Tuning a nanobody against a DUF4279 domain-containing protein

The surface this nanobody covers on its target, a DUF4279 domain-containing protein, is mostly beta sheet. Tyrosines and valines lie among charged side chains, with loops and the end of a helix around the edge.

Target sequence: MSAFRIYLRVVSQSLQPEEISKRLEAEPDKSTSIGSRRRPQSPPRSHATWIRHARPARGCARPEELEPLVVGWGRDLAGALGRLVGSGEAVVSLVIVQEIRDLDDPQQKDIFLGADLMSWMGEARASLDIDQYVYHECGGESEGDVP

Starting nanobody: QVQLQESGGGLVQAGGSLRLSCAASERDVVIVKMGWFRQGPGKEREFAAAIYEDGELKYYADSVKGRFTISRDNDKNTVYLQMNSLKPDDTAVYYCAAKAEEIDTARNRPIYDDYWGQGTQVTVSS

This is the structural model for those sequences.
Amino acid sequence: MSAFRIYLRVVSQSLQPEEISKRLEAEPDKSTSIGSRRRPQSPPRSHATWIRHARPARGCARPEELEPLVVGWGRDLAGALGRLVGSGEAVVSLVIVQEIRDLDDPQQKDIFLGADLMSWMGEARASLDIDQYVYHECGGESEGDVP
Amino acid sequence: QVQLQESGGGLVQAGGSLRLSCAASERDVVIVKMGWFRQGPGKEREFAAAIYEDGELKYYADSVKGRFTISRDNDKNTVYLQMNSLKPDDTAVYYCAAKAEEIDTARNRPIYDDYWGQGTQVTVSS
């Protein structure tokens, strides 16, 4: 079971997802469009969202195991993202979600971000958002678990 | 400003089920994640469940895993918590929470704000 997830999010008040994809020369896993409505009576969205996951072939226990997936998206993508941010056309975040299941394991509590990932994010002008979920039940009864 | 409105709380017997709903205001906002916290009598507020904007990433506290299911409408800032196999220990005020993104136009980067609902009471009798 993976204890670690990363996804890239791009948000724009001026660019539709199709234009974002064209500027990035990349496709999203999920997007929403400016002008779309939740229901006919709802106000139209003023923002586009563009989301791409870093999906490992196998589960990961450490955040640094996913760095090559992000860095492997390439510096052209990072540069394109950085230009969108610098022009004010979008904001960019890398979201990392971590589950910590063994509080006695210091490796699960460490956060290590390699220099290549940090350089990639700097070029993309991305913000980093780390969410941690800490599970406190130690070796106890997991009577509510479903198979 | 995001306003969160919970509904669906009530009184139920142990072993029963309830479905909570939380609607974010109709305002156009970008919600990064939504979730549920709960506070039982005399206890600290604790995390119960969260769902991210992609609709795929879901996380649960161990105390509710396997019994509670969080879900989100494809087109909405509305989240649901399906609560099955309820126990008296699940008695609590359940609060909806959302993490919203705002854009700092001066710095061209996101700002994140947390919002909380007023809470809805769930009471599970023996």

Every structure and binding outcome here is computed, not measured. Numbering runs sequentially along each chain, without an antibody scheme. Each mutant is built on the current lead, the best design so far, and compared with it.

1. Does changing lysine 33 to arginine, in CDR1, make a stronger binder? Yes, it is predicted to, and this mutant becomes the current lead. Arg33 keeps the salt bridge to target Asp131 and trades a hydrogen bond to target Tyr133 for one to the backbone of target Val146, while resting against neighboring Pro147. Arginine's broader charged tip may help it reach several partners.

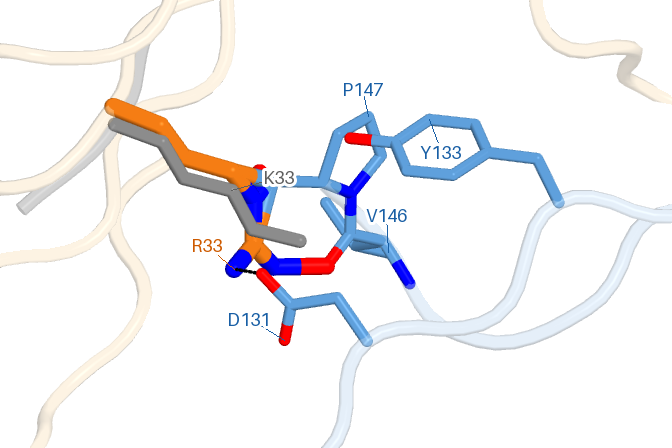
Lysine 33 (gray) to arginine (orange), with target Asp131, Tyr133, Val146 and Pro147 in blue. These views use one predicted model apiece and draw its polar contacts as dashes; the description keeps to bonds found in a majority of the models.

2. Is binding gained or reduced with tyrosine 59 to aspartate, in CDR2? Sharply reduced, by prediction. The tyrosine lies against target Val97, Glu99 and Tyr133, whereas the mutant cannot be placed reliably. Aspartate probably sacrifices that packing while bringing a negative charge toward the target's glutamate.

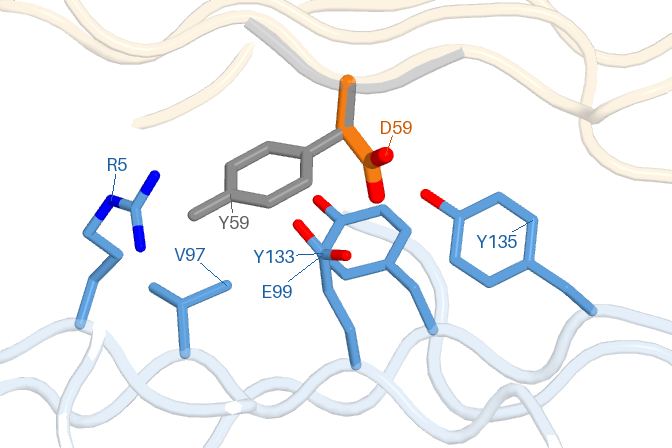
Tyrosine 59 to aspartate, overlaid on the earlier pose near target Val97, Glu99 and Tyr133.

3. Would arginine 33 to lysine, with aspartate 114 to tyrosine in CDR3, hurt the binder's grip? No, predicted binding holds steady, and the current lead stays. Lys33 still pairs with target Asp131 and regains its hydrogen bond to target Tyr133. Neither side chain at binder position 114 makes lasting contact with the target.

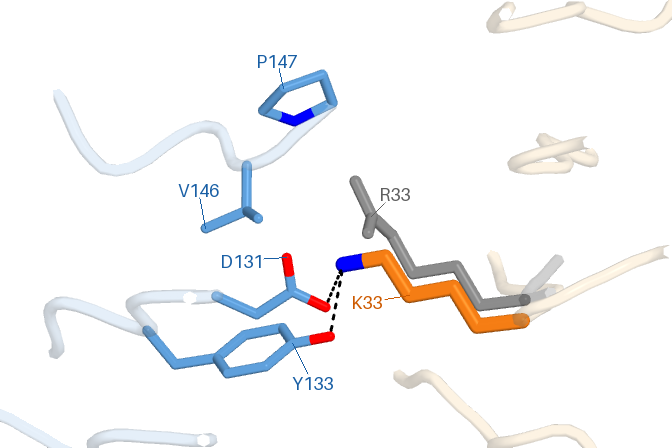
Arginine 33 to lysine, beside target Asp131, Tyr133, Val146 and Pro147.

4. Does alanine 50 to glycine, in CDR2, make the nanobody bind better? No, modeled binding is far worse. Alanine's methyl group touches target Tyr133, and without it no convincing complex emerges. Glycine may leave a cavity or make the binder's backbone too flexible.

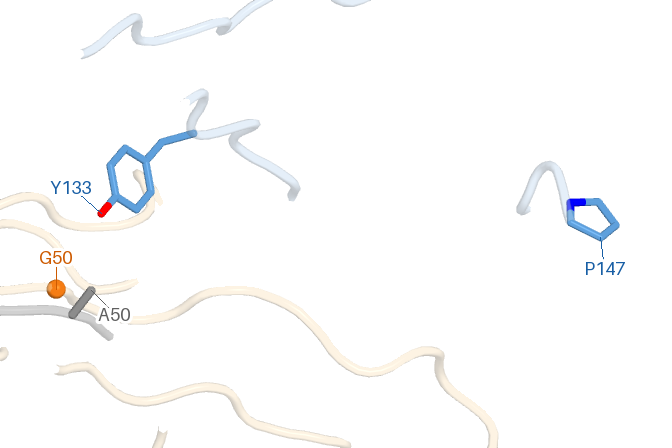
Alanine 50 to glycine, near target Tyr133 and Pro147.

5. With glutamate 26 to threonine in CDR1 and asparagine 108 to tyrosine in CDR3, would the complex be more or less stable? Much less stable, the prediction says, with no dependable binding position. In the current lead, Glu26 hydrogen bonds to target Ser42, and Asn108 to the backbone of target Val85. Losing either bond could contribute.

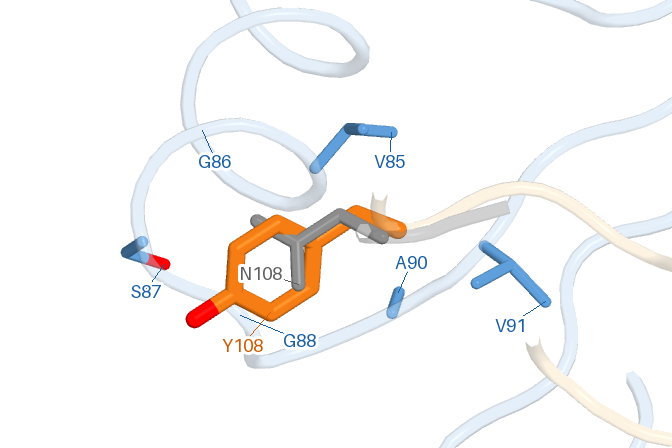
Asparagine 108 to tyrosine, overlaid on the earlier pose near target Val85, Gly86 and Val91.

6. Does aspartate 28 to glycine, in CDR1, reduce affinity? No, predicted affinity is about the same, and the substitution is not kept. Hydrogen bonds to target Ser46 give way to a glancing contact, while binder Tyr52 and Ile103 gain packing against target Tyr7 and His47, respectively. The lost bonds seem dispensable or compensated.

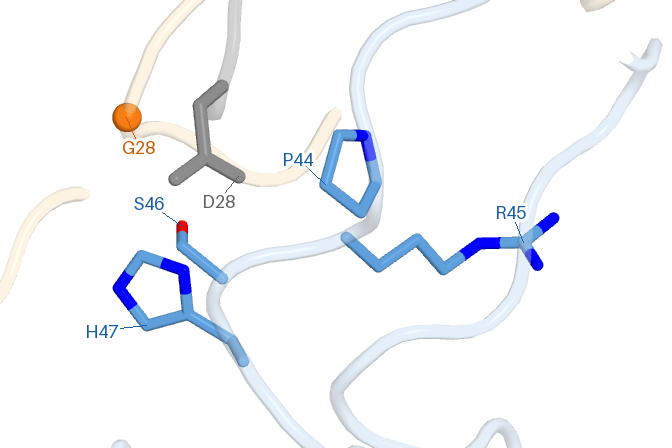
Aspartate 28 to glycine, beside target Arg45, Ser46 and His47.

7. Is a mutant combining arginine 33 to lysine with tyrosine 52 to glutamine, in CDR2, a stronger binder? No, it is predicted to be far weaker, and its placement is uncertain. Binder Tyr52 normally nestles against target Val97 and hydrogen bonds to target Asp131 and Tyr133. Since lysine works at position 33 in earlier designs, the missing ring is the likelier cause, though it is not tested alone.

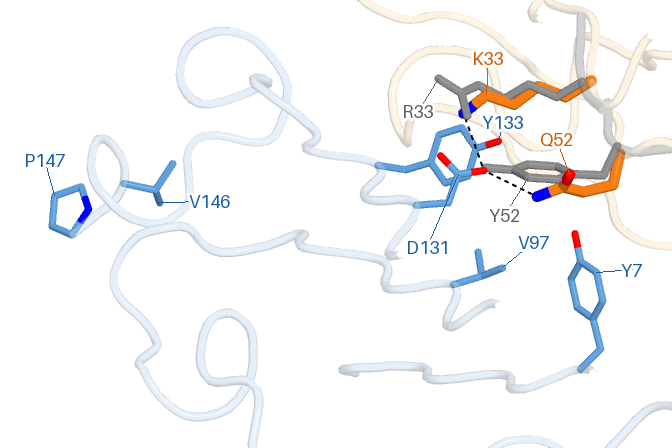
Tyrosine 52 to glutamine and arginine 33 to lysine, with target Val97, Asp131 and Tyr133.

8. Is binding gained or reduced with aspartate 28 to asparagine plus threonine 105 to arginine, in CDR3? Gained, in the model, and both join the current lead. Arg105 hydrogen bonds to target Gln13, which threonine only grazes. Asn28 gives up the bonds to target Ser46, and binder Ile103 settles against target His47. Neither substitution can take the credit alone.

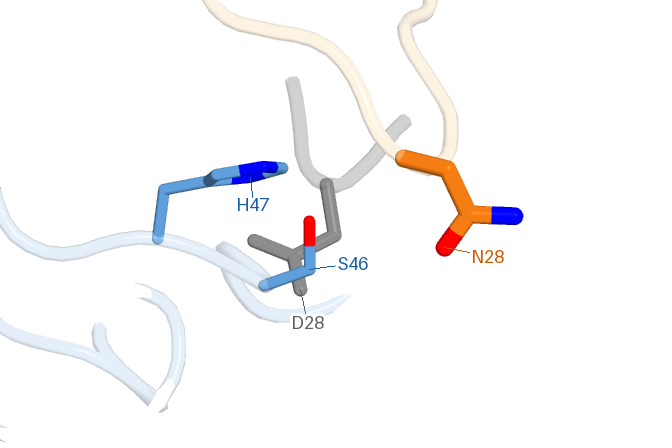
Aspartate 28 to asparagine near target Ser46 and His47, with the old binder overlaid on the new pose.

9. Would asparagine 108 to methionine hurt the binder's grip? Yes, it is expected to weaken binding severely, leaving no well-defined complex. Methionine's side chain cannot donate the hydrogen bond that asparagine makes to the backbone of target Val85, suggesting that this helix end is an important anchor.

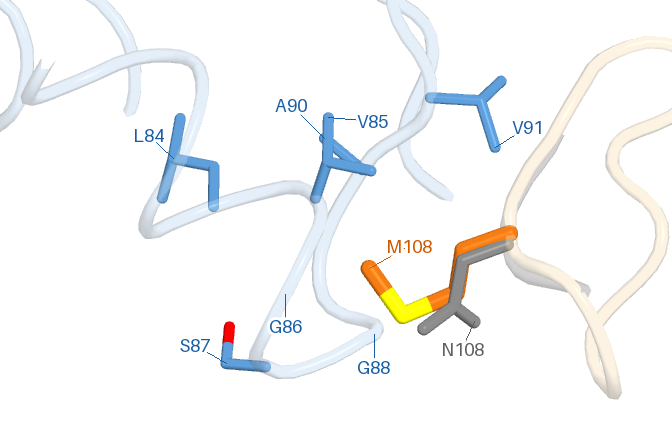
Asparagine 108 to methionine, overlaid on the earlier pose near target Val85, Gly86 and Gly88.

10. Does glutamate 101 to leucine, in CDR3, improve binding? Yes, predicted binding goes up, and the current lead takes on Leu101. A salt bridge to target Arg9 is replaced by packing against that arginine and target Val11. Elsewhere, binder Glu56 gains a salt bridge to target Lys30. Covering valine and arginine's hydrocarbon stem may be worth more here than a charge pair, which must compete with water.

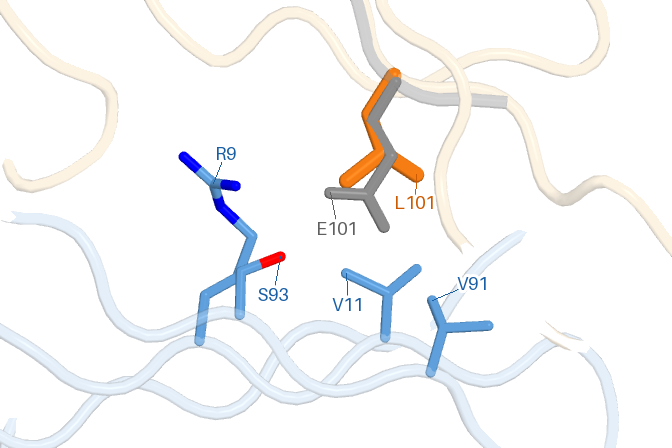
Glutamate 101 to leucine, with target Arg9, Val11, Val91 and Ser93.

11. If arginine 109 to phenylalanine and tyrosine 112 to arginine went into CDR3, would the complex be more or less stable? Far less stable, as computed. Binder position 109 goes from marginal contact to nothing steady. Tyr112's hydrogen bonds to target Arg9, Ser93 and Asp129 give way to a salt bridge with that aspartate, while binder Lys99 loses its own bridge to it. The new charge may merely displace an existing partner, though either substitution could contribute.

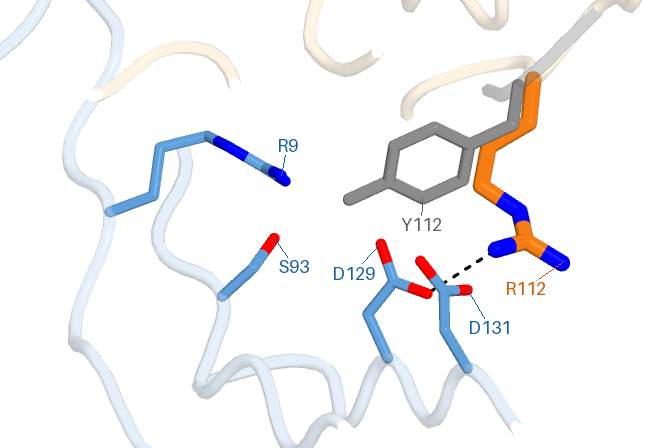
Tyrosine 112 to arginine, among target Arg9, Ser93, Asp129 and Asp131.

12. Does arginine 33 to phenylalanine reduce affinity? Yes, predicted affinity falls. The uncharged ring only brushes target Asp131, where arginine forms a salt bridge, and binder Glu56 loses its pairing with target Arg55. This acidic spot appears to prefer a positive partner.

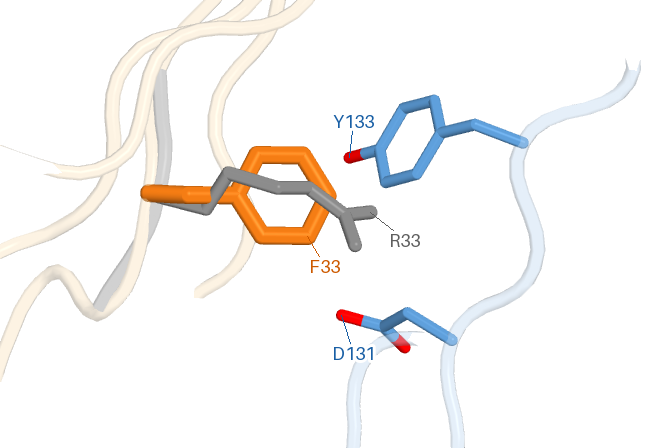
Arginine 33 to phenylalanine, beside target Asp131 and Tyr133.

13. Does arginine 33 to lysine, on its own, give a stronger binder? No, the two are predicted to be about equivalent, so Arg33 stays. Lysine keeps the bridge to target Asp131 and reaches target Asp145 and Pro147, though binder Lys99 loses its bridge to target Asp129. Positive charge seems to be what matters, and the contacts do not clearly explain why arginine's earlier advantage disappears.

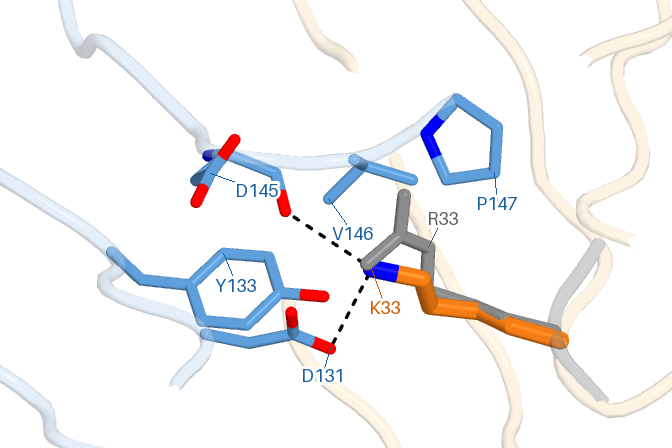
Arginine 33 to lysine, with target Asp131, Asp145 and Pro147.

14. Is binding gained or reduced with asparagine 108 to isoleucine? Greatly reduced, in the prediction. Isoleucine loses the backbone hydrogen bond to target Val85 and finds no lasting replacement. Binder Leu101 also lets go of target Val11, and binder Arg105 of target Gln13, so asparagine may help position much of CDR3.

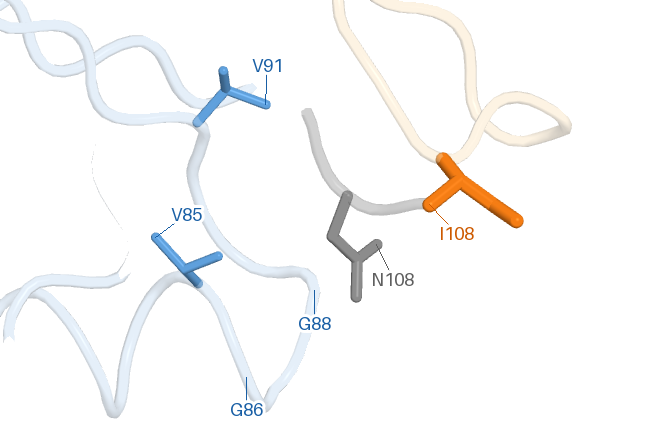
Asparagine 108 to isoleucine, near target Val85, Gly86, Gly88 and Val91.

15. Would tyrosine 59 to histidine, with arginine 105 to lysine, hurt the binder's grip? Yes, modeled binding weakens. His59 preserves tyrosine's packing partners and adds hydrogen bonds to target Glu99 and Tyr135, while Lys105 loses the bond to target Gln13. The smaller ring, the lost bond or both could be responsible.

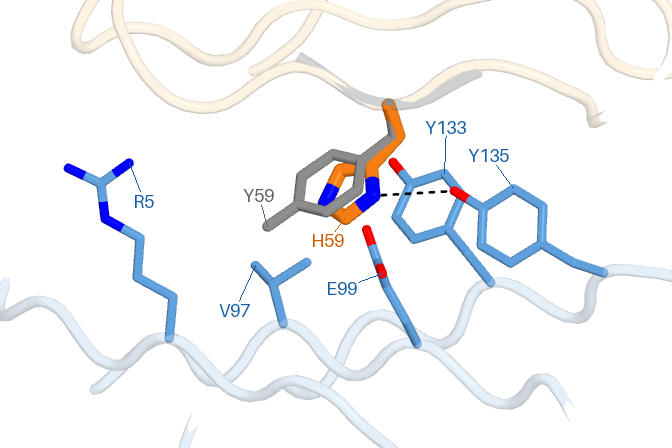
Tyrosine 59 to histidine, with target Val97, Glu99, Tyr133 and Tyr135.

16. Does tyrosine 59 to glycine make the nanobody bind better? No, it is predicted to bind worse. Glycine leaves target Val97 and Glu99 behind and scarcely reaches target Tyr133, although binder Leu57 picks up contact with the valine. The penalty is milder than with aspartate, suggesting that losing the ring is costly and adding negative charge compounds it.

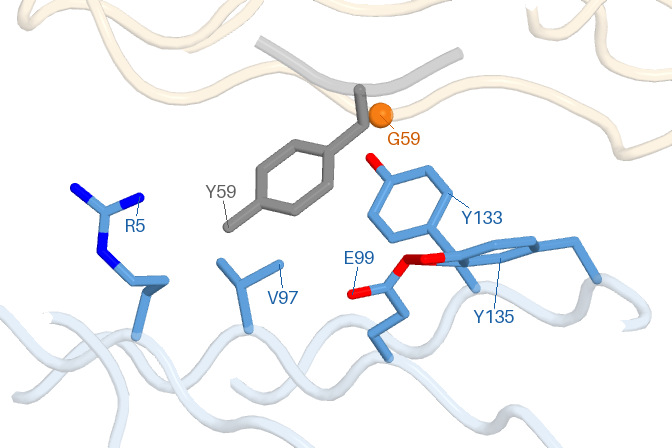
Tyrosine 59 to glycine, near target Val97, Glu99 and Tyr133.

The best design overall is mutant 10, which carries lysine 33 to arginine, aspartate 28 to asparagine, threonine 105 to arginine and glutamate 101 to leucine. It is predicted to bind far better than the starting nanobody, with a confidently modeled interface.

Final sequence: QVQLQESGGGLVQAGGSLRLSCAASERNVVIVRMGWFRQGPGKEREFAAAIYEDGELKYYADSVKGRFTISRDNDKNTVYLQMNSLKPDDTAVYYCAAKALEIDRARNRPIYDDYWGQGTQVTVSS

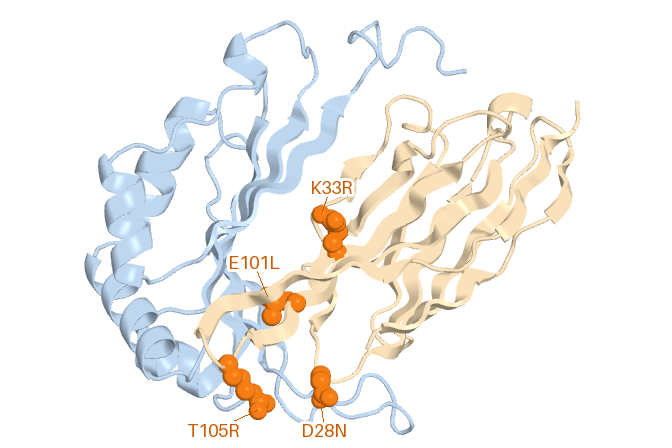
The final complex, with the target pale blue, the binder pale orange and side chains that differ from the start as orange spheres.

So what does this target want? Around its Val97 and Tyr133, the predictions favor close packing from binder Ala50, Tyr59 and probably Tyr52. They favor arginine or lysine at binder position 33, facing target Asp131, and leucine over glutamate at 101, against target Arg9 and Val11. Binder Asn108 supplies a small polar link to the backbone of target Val85. Hydrogen bonds from binder Arg105 and Tyr112 also look useful, though that evidence comes from paired substitutions.

Binder position 28 appears tolerant of change. The predictions argue against hydrophobic replacements at 108, phenylalanine at 33, glycine at 50 or 59, and aspartate at 59, where it would face the target's Glu99.